The target was a bacterial PIN domain nuclease with this sequence: MKLLLDTHAALWWVSDDDRFGTTAERLMLASDAQVLLSAVVMWEITVKQALGKLTVPPTWSQTLLAGGANELPITLRHAAKVGDLPDHHRDPFDRLLVAQALTEDAILLSRVPALHAYGAAIAW

The starting binder was a nanobody of 114 residues: QVQLVESGGGLVQAEGSLRLSCLVSGDTFSNAILGWYRQAPGKQREFVARINFSGRTLYADSVRGRFTISKDNSKKTLYLQMGSLQPEDTAVYYCRLIFPKSYWGQGTQVTVSS

Computed backbone of the complex, before any changes:
Amino acid sequence: MKLLLDTHAALWWVSDDDRFGTTAERLMLASDAQVLLSAVVMWEITVKQALGKLTVPPTWSQTLLAGGANELPITLRHAAKVGDLPDHHRDPFDRLLVAQALTEDAILLSRVPALHAYGAAIAW
Amino acid sequence: QVQLVESGGGLVQAEGSLRLSCLVSGDTFSNAILGWYRQAPGKQREFVARINFSGRTLYADSVRGRFTISKDNSKKTLYLQMGSLQPEDTAVYYCRLIFPKSYWGQGTQVTVSS
């Protein structure tokens, strides 16, 4: 099963943070888990670091990839899918992650309750 | 490189107990998330239990209350104490280093007879 991490999920996973959701953790621990590390997550982190709004472990992405996560690029299909989303949530990073989750048939691991309104599979 | 070596598997009667051990080579033991998985015949490998850096544990619903995961940092050994064993617990049990990098042991057979 495909699992797509949002930014906080990715960071809390690599830091063994107990804020990581219990249901999301069970999915991550499944032996058939296919963890996706989206370029959207890297983009959000880079933007927020440049703004001084986020500090992250320097090897966060390397840790996920070493643990078996696969890079998920942003494709034209992902970008186009954003245009089909209703205006429930305004965060562009979250909207693109939802578009990727819908396009890839992935479960989005996110604590953000508003994302349920888009019809993607959300777990926490 | 990390190597994981399981031991303690075998044949046990229903309602019996067994303790599995996993010796973990290398310097990552104290800073790792470690766990046990199992694969019954004809089934997918499934999660059993994990223990994180701080010793916090998580169990699959099917084993909660019957199995206990623990570790000994000085011996670099992960344990699974299995109690109230039933025939459906019959499987190959695998030790796994989960984080920071995934490594699997070779597995040890546990067979529970009725």
């Amino acid at each position: 099963m495909k699992l797509l991490l949002d930014t906080h999920a990715a960071l809390w996973w690599v830091s063994d943070d107990d804020r990581f959701g219990t249901t999301a953790e069970r999915l991550m621990l499944a032996s058939d888990a296919q963890v996706l590390l989206s370029a959207v997550v890297m983009w959000e982190i880079t933007v927020k670091q440049a703004l001084g709004k986020l500090t992250v472990p320097p090897t966060w992405s390397q840790t996920l990839l070493a643990g078996g996560a696969n890079e998920l690029p942003i494709t034209l299909r992902h970008a186009a899918k954003v245009g089909d989303l209703p205006d429930h949530h305004r965060d562009p990073f979250d909207r693109l992650l939802v578009a990727q989750a819908l396009t890839e048939d992935a479960i989005l691991l996110s604590r953000v309750p508003a994302l349920h309104a888009y019809g993607a599979a959300i777990a926490w | 490189q990390v190597q994981l070596v399981e031991s303690g598997g075998g044949l046990v009667q229903a309602e019996g107990s067994l303790r599995l051990s996993c010796l973990v080579s290398g310097d990552t033991f104290s800073n790792a998330i470690l766990g046990w998985y199992r694969q019954a015949p004809g089934k997918q490998r499934e999660f059993v239990a994990r223990i994180n850096f701080s010793g916090r544990t998580l169990y699959a619903d099917s084993v909660r209350g019957r199995f206990t995961i623990s570790k000994d940092n000085s011996k670099k050994t992960l344990y699974l104490q299995m109690g109230s064993l039933q025939p459906e617990d019959t499987a190959v049990y695998y030790c796994r280093l989960i984080f920071p990098k995934s490594y699997w042991g070779q597995g040890t057979q546990v067979t529970v007879s009725s």

Residues are numbered sequentially along each chain, not by an antibody scheme. The site on the target combined hydrophobic helix residues (W13, V14, L29), acidic side chains (D16, D18, E25) and a loop beginning at A66. At the start, the binder's framework residues Y37 and F47 lay against target L29, its CDR2 loop faced the acidic residues, and its CDR3 loop reached target V14, T63 and A66. All structures and effects on binding described here came from computation, not laboratory measurement. Each design was compared with its parent sequence, the best design up to that point.

## Design 1: N52G

Incorporating N52G was predicted to boost affinity greatly. In CDR2, N52 had rested against target D16, which the glycine hardly reached. However, binder R50 gained a salt bridge to D16, and binder F53 gained a backbone hydrogen bond to it. Removing the side chain probably let these neighbours approach the aspartate. This design became the parent sequence.

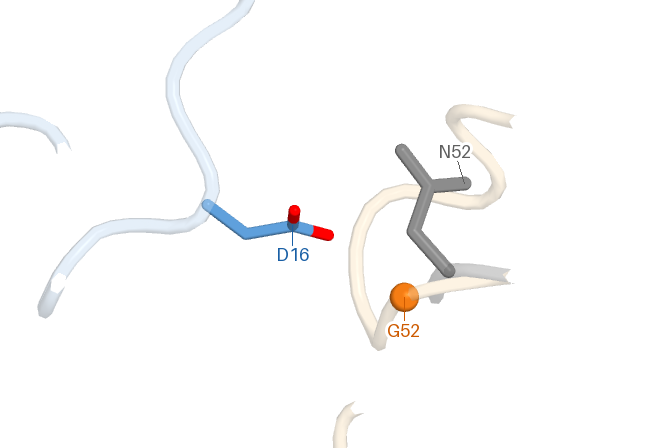
N52G beside target D16, with the old side chain in gray, the new residue in orange and the target in blue. Throughout, dashed lines are the polar contacts of just the one model drawn; the discussion ignores those that don't recur across predictions.

## Design 2: F99R

Once F99R was introduced, the nanobody became a weaker binder in the prediction. In CDR3, F99 had packed against target W13, V14 and T63. Arginine retained the last two and hydrogen-bonded to the V14 backbone, but lost W13, while binder S54 lost contacts with target D16. The new bond apparently did not repay these losses in this pose.

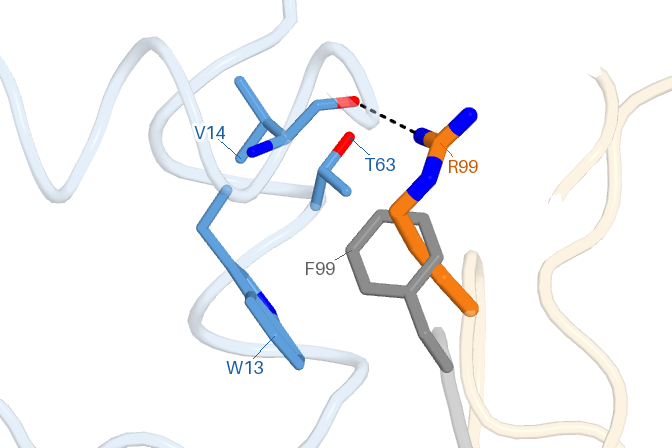
F99R with target W13, V14 and T63.

## Design 3: T28I

Put simply, T28I left the modelled binder sticking to the target about as before. Neither threonine nor isoleucine at this CDR1 position made a lasting contact with the target, and the change was not kept.

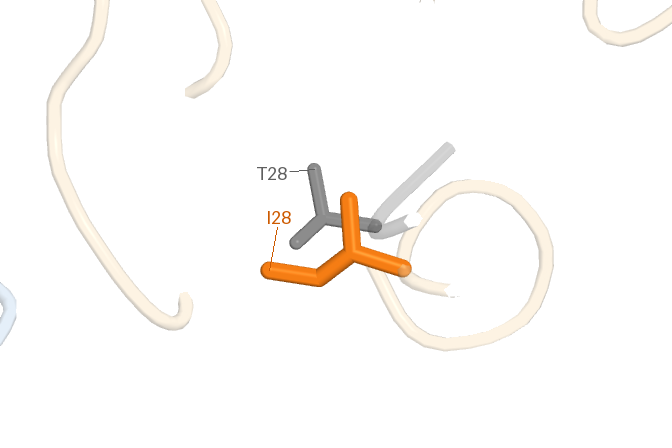
T28I, with no target residue near enough to draw.

## Design 4: I98V/P100G

The predicted effect of I98V/P100G on binding was strongly negative. In the parent's CDR3, I98 had leaned on target L29, and P100 had grazed target T63 and G67. The variant could not be placed reliably on the target. A shorter hydrophobic side chain and a more flexible backbone might each have hurt, but their effects could not be separated.

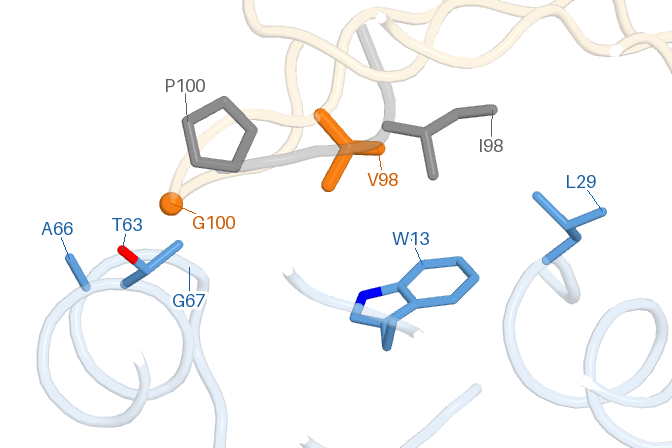
I98V/P100G laid onto the parent's pose, with target W13, L29, T63, A66 and G67.

## Design 5: R50T/F99L

Incorporating R50T/F99L reduced the computed affinity. Binder R50 had formed salt bridges with target D16 and E25, whereas the short, neutral threonine retained only the contact with target L29. In CDR3, leucine still met target W13 and T63 but no longer V14. Lost charge pairing was a plausible cause, although neither change was tested alone.

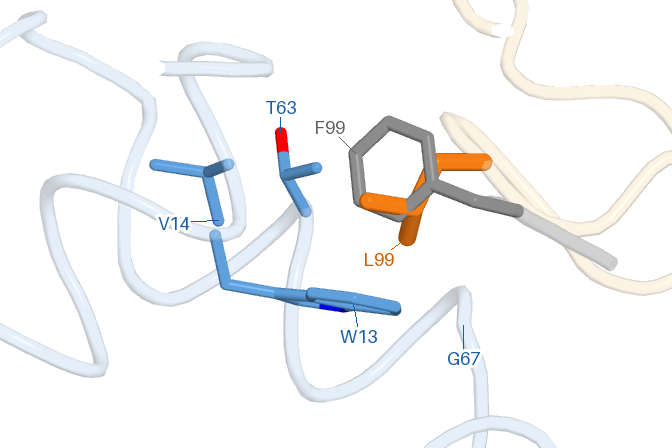
F99L with target W13, V14, T63 and G67.

## Design 6: T28I/P100T

With T28I/P100T introduced, the nanobody was predicted to be a much weaker binder. Residue 28 stayed clear of the target, while T100 formed a backbone-to-backbone hydrogen bond with target G67, which proline had only brushed. The binder shifted, losing the hydrogen bond from its Y59 backbone to target R26 and the packing of its F53 against target D16. These losses may have outweighed the new bond.

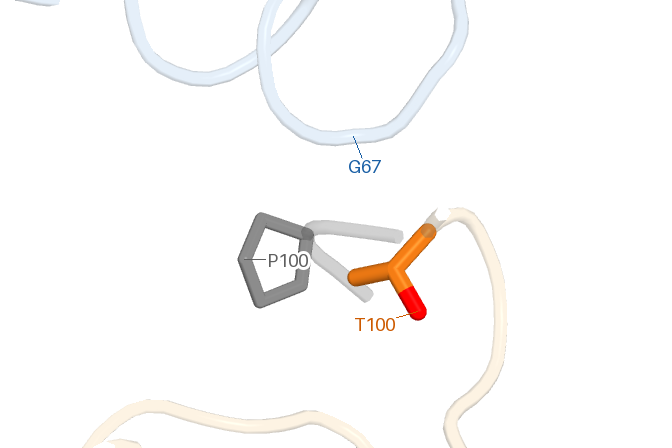
P100T near target G67, with the parent laid onto the new pose.

## Design 7: F53Y

F53Y made the modelled binder stick less tightly. Tyrosine preserved this CDR2 residue's contacts with target S15 and D16 and added a hydrogen bond to the S15 backbone. Next to it, however, binder S54 stopped packing against D16. The contacts offered no clear explanation beyond that small disturbance.

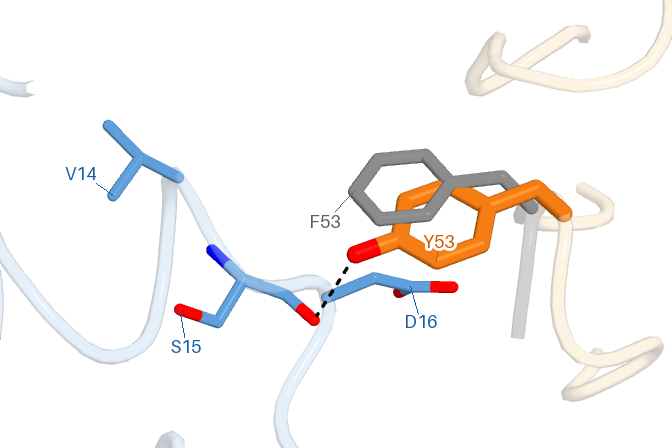
F53Y with target V14, S15 and D16.

## Design 8: P100T

The computed effect of P100T alone was negative. Threonine settled against target V35 and A69, which proline had not reached, and the binder moved. Target R26 lost both its salt bridge to binder D61 and its hydrogen bond to binder Y59, suggesting that closer CDR3 packing came at a cost elsewhere. The penalty was smaller than with T28I alongside it.

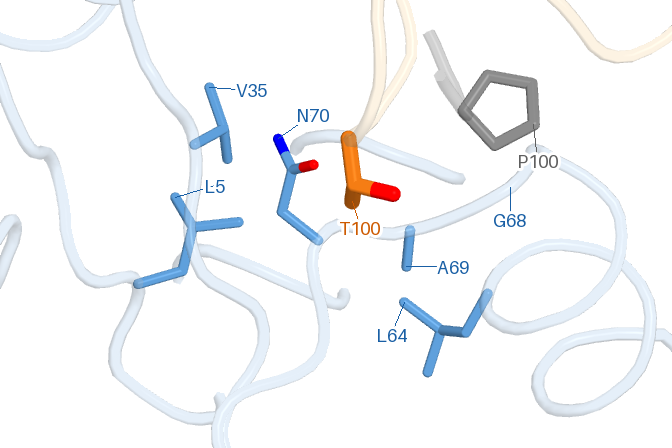
P100T among target residues including V35 and A69, with the parent laid onto the new pose.

## Design 9: F53G

Incorporating F53G was predicted to reduce affinity. F53 had packed against target S15 and D16 and bonded to D16 through its backbone, but glycine made only glancing contact. Binder S54 also lost its hydrogen bonds to D16. In this pose, the ring may have helped hold CDR2 against the acidic loop.

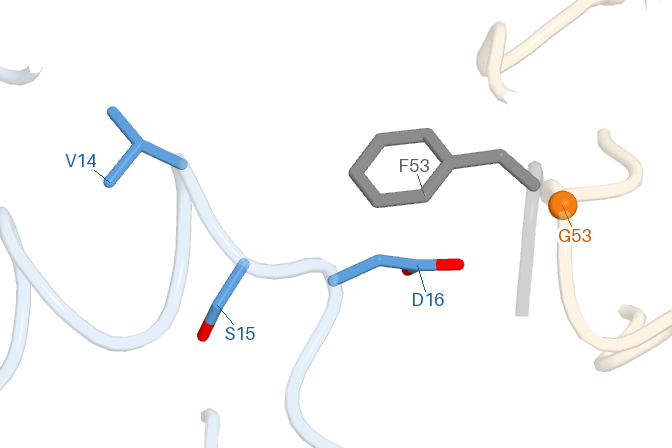
F53G with target V14, S15 and D16.

## Design 10: N31Y

Once N31Y was introduced, predicted binding became far weaker. Neither residue at this CDR1 position touched the target consistently, so the contacts did not explain the result.

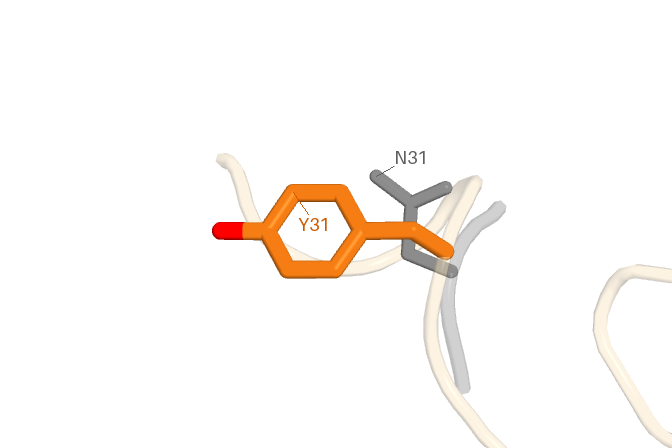
N31Y, with no target residue within drawing distance.

## Design 11: I33W

Put simply, I33W made the binder hold on far less tightly in the model. Both side chains at this CDR1 position lay against target W13 and D16, but with tryptophan, binder S54 lost its packing on D16. The bulky indole may have crowded a space that isoleucine already filled adequately.

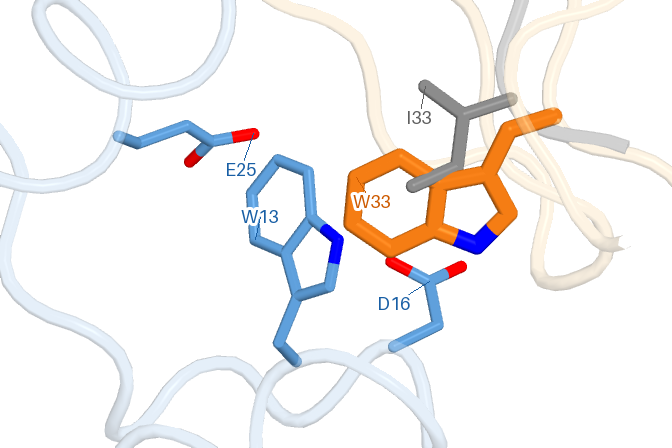
I33W with target W13, D16 and E25.

## Design 12: F53G/P100T

The predicted effect of F53G/P100T was positive, although each change had been unfavorable alone. As in design 8, T100 packed against target V35 and A69, and the binder shifted and released target R26. This time G53 held a backbone hydrogen bond to target D16, while binder R45, R96 and F99 gained contacts with target S31, A30 and A66, respectively. Removing the ring may have let CDR2 fit the pose that threonine encouraged. This design became the parent sequence.

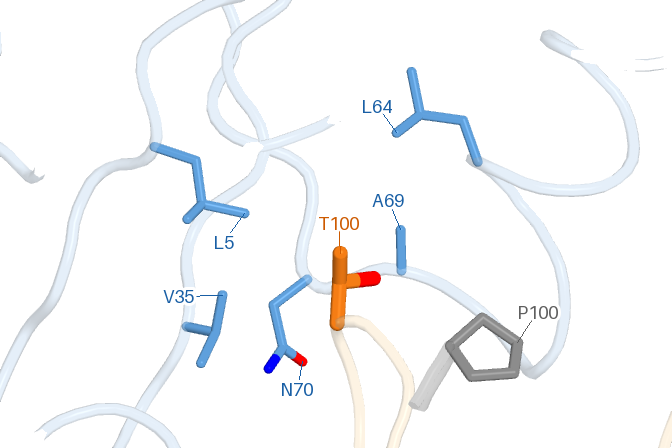
P100T with target L5, V35, L64, A69 and N70, the previous binder laid onto the new pose.

## Design 13: N31Y

Incorporating N31Y into the new parent left predicted affinity essentially unaltered. Asparagine and tyrosine both merely skimmed target V14, and binder F99 gained a contact with target T63. The contacts did not reveal why a change so costly in design 10 was now tolerated. It was not kept.

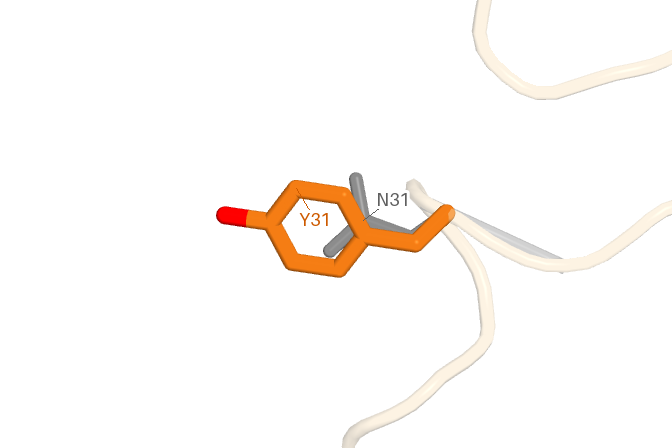
N31Y in the new parent, with no target residue close enough to show.

## Design 14: F99R

Once F99R was introduced into this parent, the nanobody became a tighter binder in the prediction. Here F99 had packed only against target A66. Arginine retained that contact and added a backbone hydrogen bond with target W13, although binder L58 and T100 lost their packing on target E25 and V35, respectively. Unlike in design 2, there was no aromatic contact with W13 to sacrifice, which may explain the reversal. The change was carried into the parent sequence.

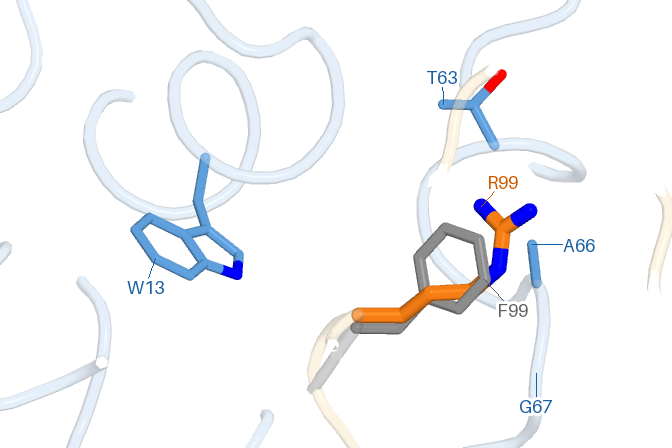
F99R with target W13, T63, A66 and G67.

## Design 15: L58D

L58D made the modelled binder stick much less tightly. In CDR2, L58 had only lightly touched target E25 and L29, and no dependable pose emerged for the variant. Aspartate would have put a negative charge near a glutamate and a hydrophobic side chain, so repulsion and the cost of shedding water were plausible causes.

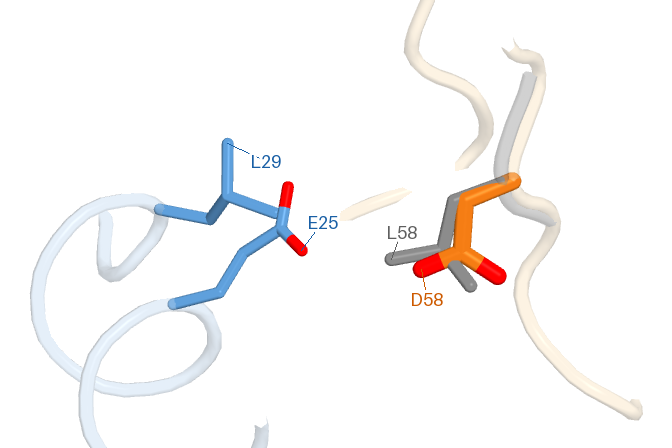
L58D laid onto the parent's pose, beside target E25 and L29.

## Design 16: R56N/R99F

The computed effect of R56N/R99F was strongly negative. In CDR2, R56 had formed salt bridges with target D16 and E25, whereas asparagine offered only packing and a hydrogen bond to the D16 backbone. The pose shifted, and F99 met target T59 and T63 instead of W13 and A66. Since R99F undid the gain of design 14, it likely explained part of the drop, with the lost salt bridges probably adding to it.

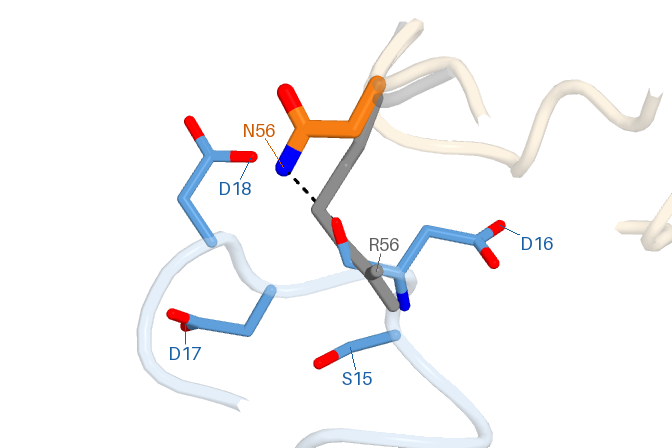
R56N with target S15, D16, D17 and D18, the parent laid onto the new pose.

## Design 17: T100R

Incorporating T100R was predicted to reduce affinity sharply. In this parent, T100 had hydrogen-bonded to the backbone of target G68, but arginine scarcely reached target A66 and G67. The binder moved, regaining the salt bridge to target R26 while its I33 left target W13 and its Y37 and R45 left target S31. The long, charged side chain probably could not fit where threonine had sat.

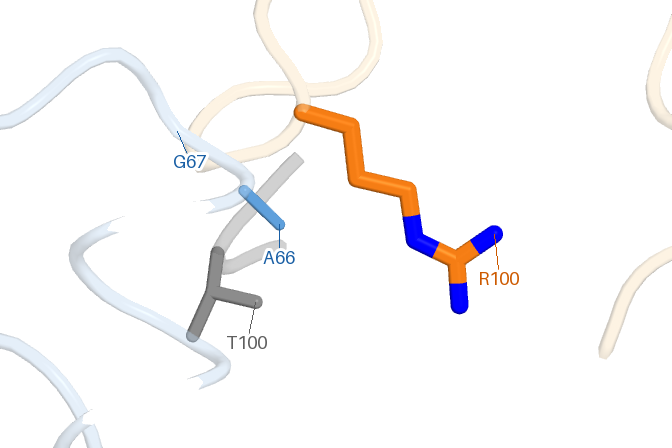
T100R with target A66 and G67, the parent laid onto the new pose.

## The final design and its interface

The best was design 14, which carried N52G/F53G/F99R/P100T. It had a confidently modelled interface and was predicted to bind far better than the starting nanobody.

Its sequence was: QVQLVESGGGLVQAEGSLRLSCLVSGDTFSNAILGWYRQAPGKQREFVARIGGSGRTLYADSVRGRFTISKDNSKKTLYLQMGSLQPEDTAVYYCRLIRTKSYWGQGTQVTVSS

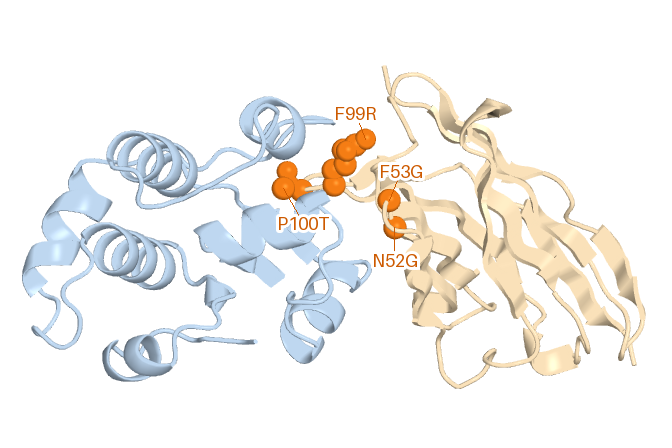
The whole final complex, with the target in pale blue, the binder in pale orange and the side chains that differ from the start as orange spheres.

The predictions favored a binder that met the target's acidic residues with positive charge. Binder R50 and R56 each paired with target D16 and E25, supported by hydrogen bonds from G53 and S54 to D16, with glycine at 52 apparently making room. Hydrophobic packing came from binder I33 and I98 on target W13, and from binder Y37 and F47 on target L29. In CDR3, the small, polar T100 bonded to the backbone of target G68, while R99 spanned target W13 and A66.

The predictions disfavored tryptophan at binder position 33, an acid at 58, arginine at 100, and the paired changes that removed a CDR2 arginine or trimmed both 98 and 100. Other preferences depended on context. Glycine at 53 and threonine at 100 were favored only together, and arginine at 99 only once that pair was in place.